# Designing a minibinder against a bacterial glycerol-3-phosphate responsive antiterminator

Target, the glycerol-3-phosphate responsive antiterminator: MKVNDLCEILMEDPIIAGIKDDKGLQSVISSNRKVVFVLYGDILNITEIVQRLKLNNKIVFINVDLIDGFSQKEIIVQYLKKYSQLDGILSAKASMIKTAKSEGLLAIHRSFLIDSFAFHNLDRQVDISHPDFIEILPGCIPTVISWIIEKITIPIIAGGLVCTKEDVIAALSAGALAISSTNPEVWNM

Starting binder: SREELRQKMLEEVSEGQYKNFLGLARRFIRGGNAVIDDDEEPTPEEKKLAQQLIKQRVDKIIELMQ

This is the structural model for those sequences.
């Protein structure tokens, strides 16, 4: 899948389902959501989780920072590419983003905006990792979203603490391309 | 009315949002790997697609409100 294909999908369906356990996996399979963030898993089950999602026509991203049981993080990207049909990854680590792009996967750089330093350093982080998308956390502060879209042109996904319909609408209205949420009530909007 | 809400939302689109939609339009027209120069004037085709994307997004937000 190419960056532009995902951008087109998210313009039409801007709600991304984040799944954090097997209950979430079952719920998202029954949903109309197209894009899924896998936020759990281990070396034993991750390829099966991806397979089930792909069999249900989902576009699958894995947060590789959360995969239990691996000793070397970059090699997990190569493993996932070889043994699963994932579409891309999320990571807060520039080295993982670079590795995913070199493997031909879509890459979402997760940026935690915990203080003004993190906010002002965002464009430098982007220049290091060259991500296809940026997920900003938390995603429930529209003013922060507005400030970020003034600084960078890479598409923004608003993630974290997006819990209500009002949160979704505010994030999209502030300029986020999409939102991600682990709340099934958001998925069923 | 839905049309009144739509017009209000179109009027409230910020310069930053417009620039982001221009960037997306450029990506669609030139390809995803195109180098984007923020100082380069957008083409008429890019401006037209950016406006279409803005309208699409506004309509999607209104749909989600319902």
């Amino acid at each position: 899948m190419k960056v532009n294909d995902l951008c087109e999908i998210l313009m039409e369906d801007p709600i991304i389902a984040g799944i954090k356990d097997d209950k979430g996996l079952q719920s998202v399979i029954s949903s109309n959501r197209k894009v899924v963030f896998v936020l759990y898993g281990d070396i034993l089950n991750i390829t099966e989780i991806v397979q089930r999602l792909k069999l249900n026509n989902k576009i699958v991203f894995i947060n590789v920072d959360l995969i239990d049981g691996f000793s070397q993080k970059e090699i997990i990207v190569q493993y996932l590419k070889k043994y699963s049909q994932l579409d891309g990854i999320l990571s807060a680590k520039a080295s993982m983003i670079k590795t995913a792009k070199s493997e031909g996967l879509l890459a979402i750089h997760r940026s935690f905006l915990i203080d003004s330093f993190a906010f002002h350093n965002l464009d430098r982080q982007v220049d290091i990792s060259h991500p296809d998308f940026i997920e900003i956390l938390p995603g429930c502060i529209p003013t922060v979203i507005s400030w970020i879209i003034e600084k960078i042109t890479i598409p923004i996904i608003a993630g974290g603490l997006v819990c209500t319909k009002e949160d979704v609408i505010a994030a999209l209205s502030a300029g986020a391309l999409a939102i991600s949420s682990t709340n099934p009530e958001v998925w069923n909007m | 009315s839905r049309e009144e809400l739509r017009q209000k939302m179109l009027e409230e689109v910020s310069e930053g949002q417009y620039k982001n939609f221009l960037g997306l339009a450029r990506r669609f027209i030139r390809g995803g790997n195109a180098v984007i120069d923020d100082d380069e004037e957008p083409t008429p085709e890019e401006k037209k697609l950016a406006q279409q994307l803005i309208k699409q997004r506004v309509d999607k937000i209104i749909e989600l409100m319902q």

All structures and binding effects described here are computed, not measured.

## Helix 2 and the end of helix 3

The binder's Phe28, on helix 2, rests against target Asn4, Cys7 and Glu8. What happens to binding with Phe28Tyr?

Prediction: Binding stays put. Tyrosine keeps those contacts and adds a hydrogen bond to the target's Glu8 backbone, but binder Arg27 loses its packing against target Val3 and Asn4, perhaps offsetting the gain. The parent sequence, meaning the best design so far, remains the starting binder, since only improvements are carried forward.

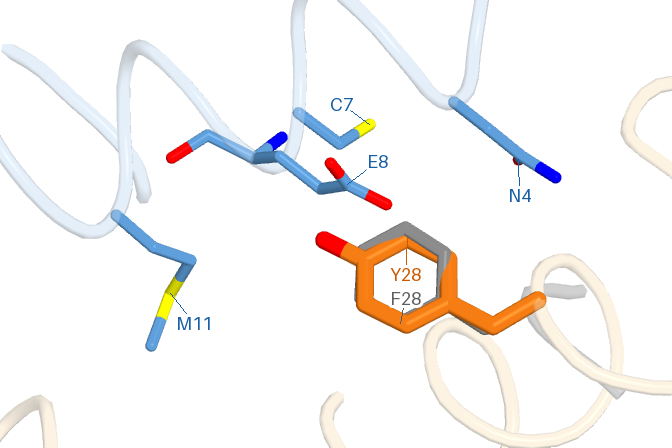
Phe28Tyr beside target Asn4, Cys7, Glu8 and Met11, with the old side chain gray, the new one orange and target residues blue. These views use one predicted model apiece and draw its polar contacts as dashes; a bond that most other predictions lack is treated as absent in the text.

The backbones of binder Gly16 and Leu64 hydrogen-bond to target Glu150 and Lys165 respectively. Leu64 also touches target Met189, and Phe28 covers target Asn4, Cys7 and Glu8. What would you anticipate from Gly16His, Phe28Leu and Leu64Ile together?

Prediction: Essentially no change in binding. His16 leans on target Glu150, Leu28 reaches only target Asn4, and Ile64 trades target Met189 for Ile169. Gains and losses may balance, and the parent sequence stays.

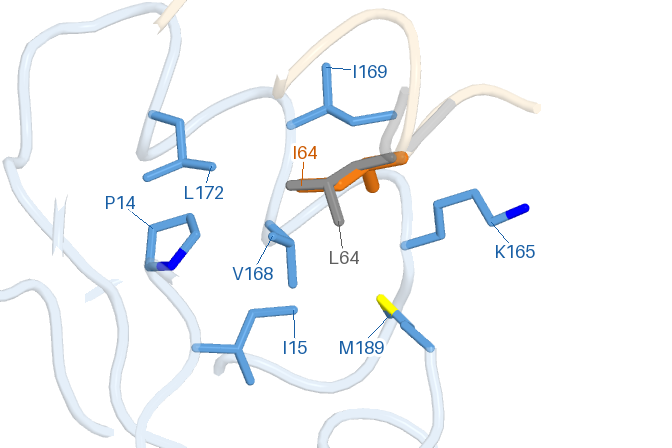
Leu64Ile near target Lys165, Ile169 and Met189.

On helix 2, Asn20 touches target Ile149 and bonds to its backbone, Leu24 meets target Cys7 and Met11, and Arg27 meets target Val3 and Asn4. Do Asn20Arg, Leu24Tyr and Arg27Val together weaken or strengthen the grip?

Prediction: They weaken it greatly. On the target, Arg20 bonds to the Ile152 and Thr153 backbones, Tyr24 leaves Cys7 for Pro155, Gly175 and Leu177, and Val27 touches Asn4 and Cys7. Binder Arg57 loses its bond to target Leu10, so added bulk may disturb the fit, though no single change can be blamed.

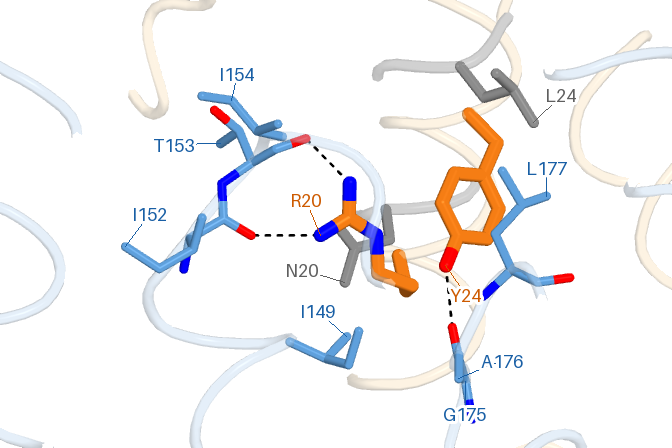
Asn20Arg and Leu24Tyr near target Ile149, Thr153, Gly175 and Leu177.

## The edges of the interface

Binder Ser14, in the loop before helix 2, only grazes target Glu150. Does Ser14Thr make a better, worse or equivalent binder?

Prediction: A better binder, and Ser14Thr joins the parent sequence. Thr14 has no lasting target contact. Elsewhere, binder Gln56 gains a hydrogen bond to target Glu12, while binder Gln17 and Arg27 lose some packing. The contacts do not clearly explain the gain.

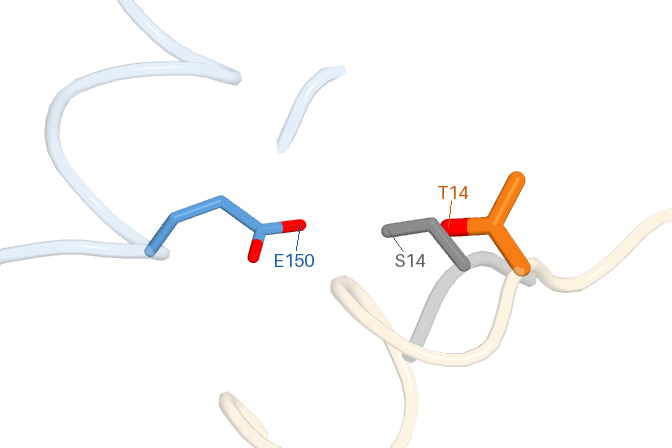
Ser14Thr beside target Glu150.

Near the end of helix 3, Leu64 touches target Met189 and bonds through its backbone to target Lys165. Does Leu64Trp reduce affinity?

Prediction: Yes, affinity seems to decrease. Tryptophan additionally reaches target Pro14, Ile15, Val168, Ile169 and Leu172, but binder Lys60 loses packing against target Glu12, and binder Met65 its bond to target Lys165. The large ring may displace its neighbours, so more contact need not mean a better fit.

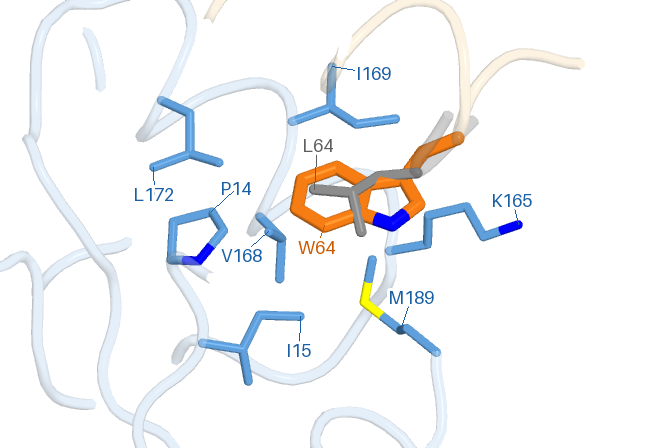
Leu64Trp among target Pro14, Ile15, Val168, Ile169, Leu172 and Met189.

## Along helix 2

Binder Gln17 bonds to the target's Ser173 backbone, Phe21 lies against target Met11, and loop residue Gly31 brushes target Asn4. Is a candidate with Gln17Ser, Phe21Met and Gly31Ala a poorer binder than the parent sequence?

Prediction: Yes, a poorer binder. Met21 and Ala31 keep the old contacts, whereas Ser17 hardly reaches target Ile149 and Ser173. Serine may be too short for the hydrogen bond, but this candidate does not isolate that change.

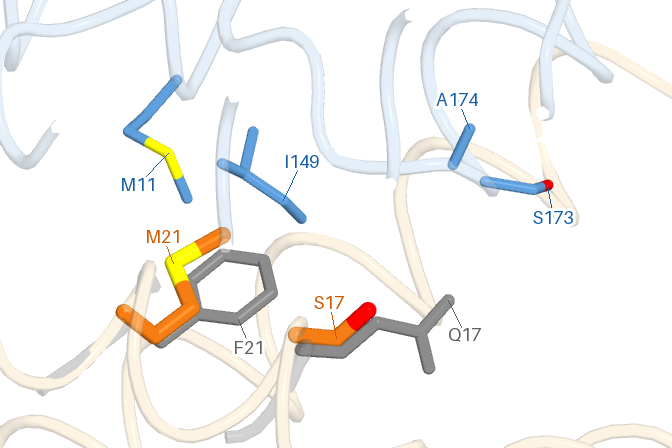
Gln17Ser and Phe21Met near target Met11, Ile149 and Ser173.

In the parent sequence, Arg27 touches target Pro155 and bonds through its backbone to target Asn4. What happens to binding if Arg27Ser is introduced?

Prediction: Binding holds steady, so Arg27 stays. Serine keeps the backbone bond and adds its own hydrogen bond to target Asn4. A small polar side chain apparently serves as well here as a long charged one.

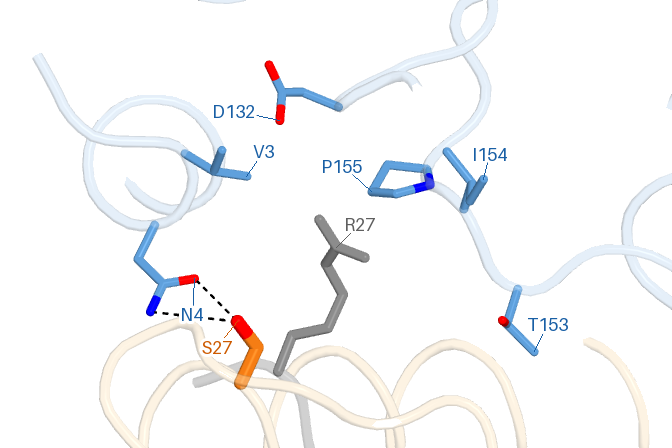
Arg27Ser near target Val3, Asn4 and Pro155.

Binder Gln17 hydrogen-bonds to the backbone of target Ser173. What would you expect from Gln17His alone?

Prediction: A decline in binding. Histidine keeps that bond and presses against target Ile149, Ala174 and Gly175, yet target Glu12 loses its bond with binder Gln56 and its packing with binder Lys60. A rigid ring may seat the binder less well than flexible glutamine does.

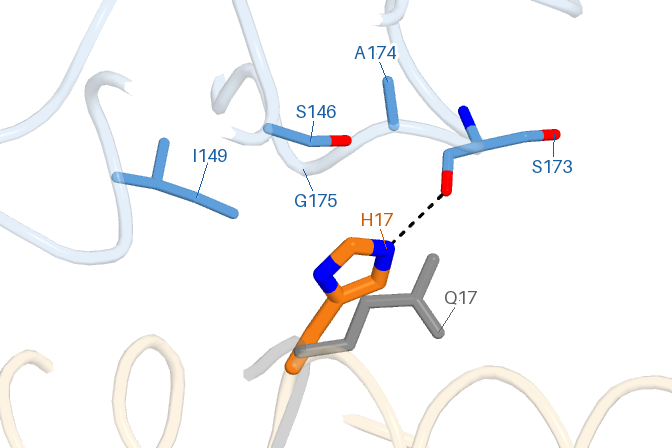
Gln17His beside target Ile149, Ser173, Ala174 and Gly175.

Binder Leu24 sits against target Cys7 and Met11. Does Leu24Ala weaken or strengthen the grip?

Prediction: It weakens it. Alanine makes no consistent target contact, and binder Gln56 loses its bond to target Glu12. A methyl group is probably too short to cover these nonpolar, sulfur-containing side chains.

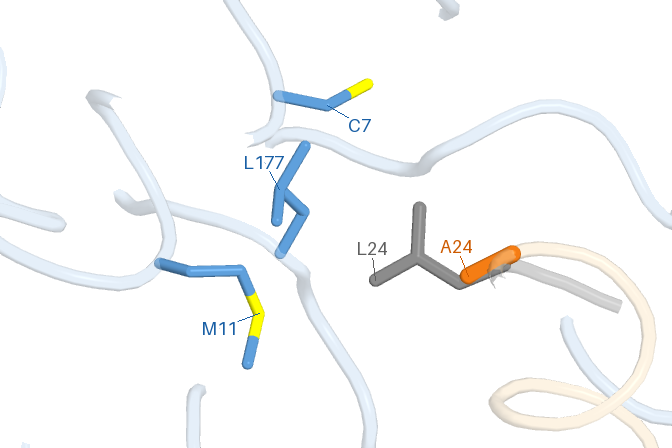
Leu24Ala near target Cys7, Met11 and Leu177.

Binder Asn20 now touches target Ile149 and bonds to the target's Gly175 backbone. Is the Asn20Trp candidate better, worse or equivalent?

Prediction: A worse binder. Tryptophan contacts target Ile149, Pro155 and Leu177 but gives up the hydrogen bond, and binder Gln56 again loses its bond to target Glu12. The target's backbone here may suit a compact polar partner better than a bulky ring.

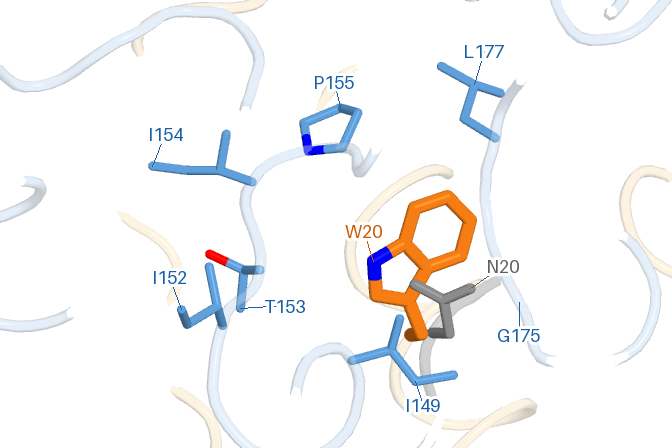
Asn20Trp among target Ile149, Pro155, Gly175 and Leu177.

## Both contact helices and the loop between them

Binder Leu64 contacts target Met189, with a backbone bond to target Lys165. Does Leu64Ile on its own reduce affinity?

Prediction: No, affinity seems steady, and Leu64 stays. Isoleucine keeps the bond and shifts its packing to target Ile169, although binder Met65 loses its bond to target Lys165. This nonpolar patch appears to accept either shape of a leucine-sized side chain.

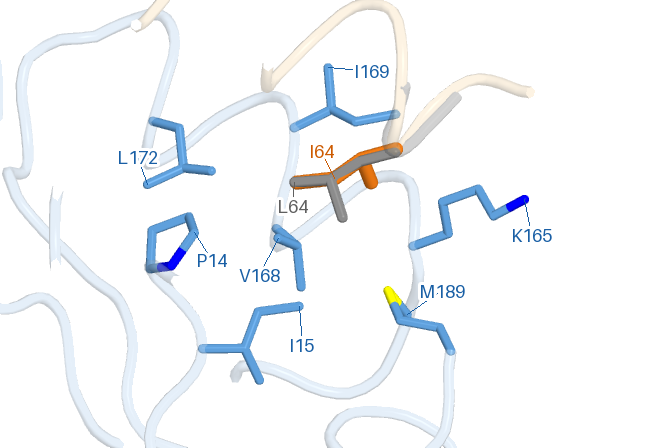
Leu64Ile among target Lys165, Ile169, Leu172 and Met189.

Asn33, in the binder loop after helix 2, only skims target Val3 and Asp132. Is the Asn33Asp candidate a poorer binder than the parent sequence?

Prediction: No, an equivalent binder, and the change is not kept. Aspartate has no stable contact with the target, so its charge is probably too peripheral to matter.

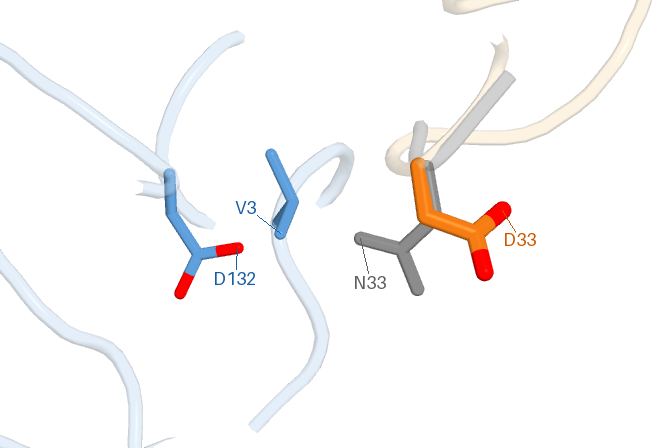
Asn33Asp near target Val3 and Asp132.

On helix 3, Lys60 lies along target Glu12 and Pro14 and bonds to the Glu12 backbone. What happens to binding with Lys60Glu?

Prediction: Binding decreases sharply. Glutamate scarcely reaches target Met11 and Glu12, and binder Gln56, Leu64 and Met65 also lose contacts. It cannot replace lysine as a hydrogen-bond donor, and the acidic target Glu12 likely repels it.

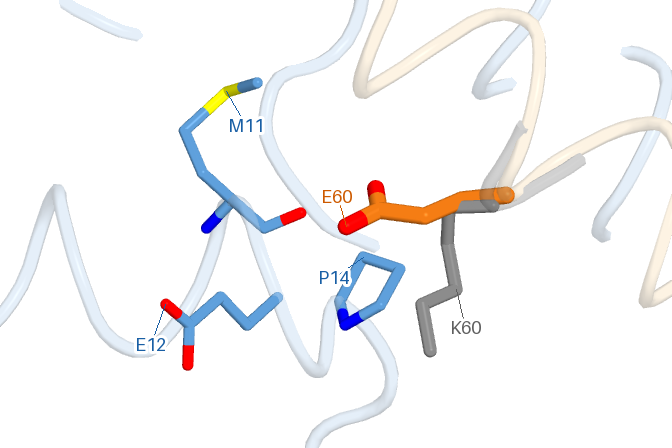
Lys60Glu beside target Met11, Glu12 and Pro14.

Binder Glu4, on helix 1, and Gly23, on helix 2, make no lasting target contact, while Phe28 rests on target Asn4, Cys7 and Glu8. What would you anticipate from Glu4Ala, Gly23His and Phe28Tyr together?

Prediction: An improvement in binding, and all three enter the parent sequence. His23 touches and hydrogen-bonds to target Thr153, Tyr28 adds a bond to the target's Glu8 backbone, and Ala4 stays out of contact. Among other shifts, binder Thr14 gains a bond to target Glu150. Since Phe28Tyr alone is neutral in the starting binder, histidine's new reach is a plausible contributor, but its effect cannot be separated from the others.

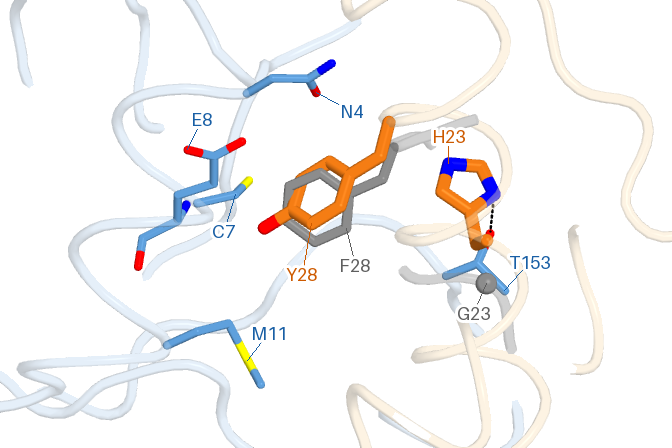
Phe28Tyr and Gly23His near target Asn4, Cys7, Glu8 and Thr153.

## Helix 3 and its neighbours on helix 2

Binder Arg57, on helix 3, bonds to the backbones of target Leu10, Ala176 and Leu177 and lies against target Met11 and Leu177. Does Arg57Pro weaken or strengthen the grip?

Prediction: It weakens it severely, and the candidate cannot be placed reliably on the target. Proline has none of arginine's hydrogen-bond donors and probably distorts the helix as well.

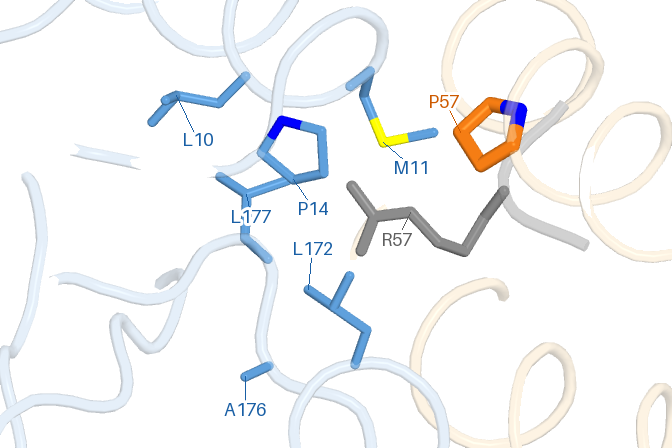
Arg57Pro laid onto the parent sequence's pose, near target Leu10, Met11, Ala176 and Leu177.

Binder Leu64 still meets target Met189 and Lys165. Does Leu64Asn give a better, worse or equivalent binder?

Prediction: A worse binder. Asparagine touches target Met189 but loses the backbone bond to target Lys165. Farther away, binder Thr14 and Gly16 release target Glu150, while new contacts form at target Thr153 and Gly175. A polar amide likely suits the hydrophobic surroundings poorly.

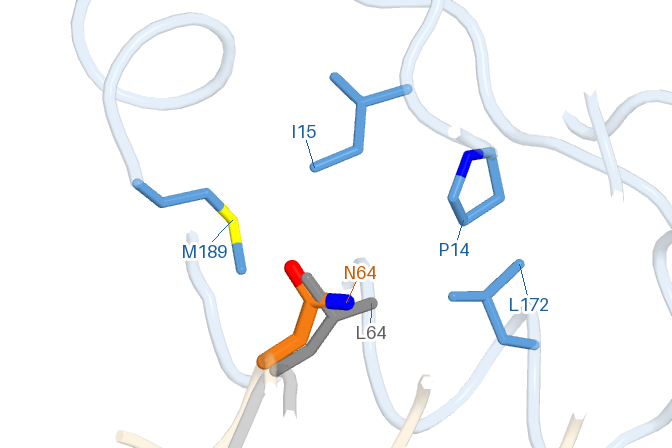
Leu64Asn among target Pro14, Ile15, Leu172 and Met189.

Binder Gly16 bonds to target Glu150, Arg57 bridges the target's Leu10, Ala176 and Leu177 backbones, and Met65 contacts target Lys165 and Ile169. Do Gly16Phe, Arg57Lys and Met65Phe together reduce affinity?

Prediction: Yes, affinity seems to fall steeply. On the target, Phe16 rests against Ile149 and Glu150, and Phe65 against Ile169, each without its former backbone bond. Lys57 bonds to target Leu172 and Ala176 but misses Leu10 and Leu177. Lysine's single amine may be unable to span what arginine's broad tip does, though either phenylalanine could also be responsible.

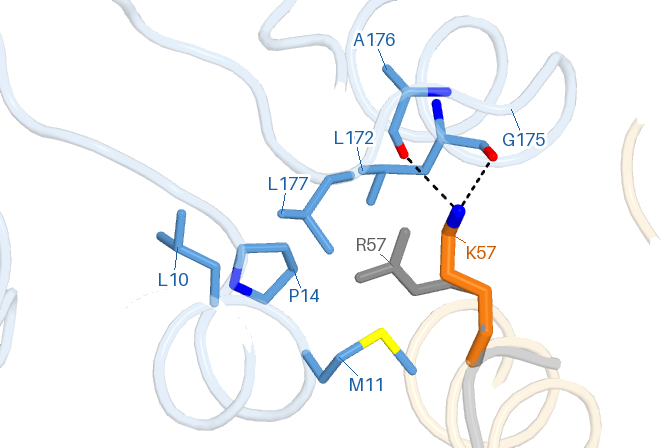
Arg57Lys among target Leu10, Leu172, Ala176 and Leu177.

Binder Arg27 bonds through its backbone to target Asn4, Lys60 engages target Glu12 and Pro14, and Leu64 meets target Lys165 and Met189. Is a candidate with Arg27Met, Lys60Pro and Leu64Pro a poorer binder than the parent sequence?

Prediction: Yes, a far poorer binder, with no dependable bound arrangement. Two prolines a turn apart probably break helix 3 while removing useful side chains, although the three changes are not separated here.

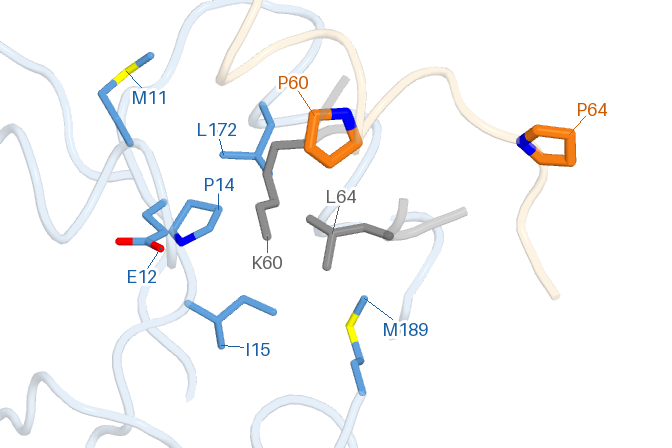
Leu64Pro and Lys60Pro laid onto the parent sequence's pose, near target Glu12, Pro14 and Met189.

## The whole interface

The best design carries Glu4Ala, Ser14Thr, Gly23His and Phe28Tyr. It is predicted to bind better than the starting binder, and its interface is modelled with confidence.

Final binder: SREALRQKMLEEVTEGQYKNFLHLARRYIRGGNAVIDDDEEPTPEEKKLAQQLIKQRVDKIIELMQ

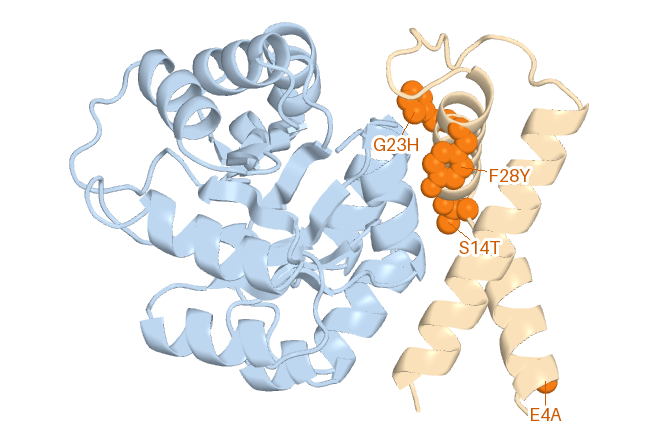
The final complex, with the target pale blue, the binder pale orange and side chains that differ from the start as orange spheres.

What does this target want from a binder?

The predictions favor polar side chains that reach the target's backbone, alongside moderately sized hydrophobic ones. On binder helix 3, that means arginine at 57 to bridge target Leu10, Ala176 and Leu177, lysine at 60 beside target Glu12, and leucine or isoleucine at 64.

On helix 2, they favor glutamine at 17 and asparagine at 20 for bonds to the target's backbone, and leucine at 24, which covers target Met11 together with binder Phe21. Thr14 and His23 add bonds to target Glu150 and Thr153 in the best design, though the worth of those bonds is uncertain. There is more freedom at binder positions 27, 28 and 33, which tolerate serine, tyrosine and aspartate respectively.

The predictions disfavor proline in helix 3, a negative charge at 60, tryptophan at 20 or 64, histidine at 17, alanine at 24 and asparagine at 64. Extra packing tends not to pay when it costs existing hydrogen bonds.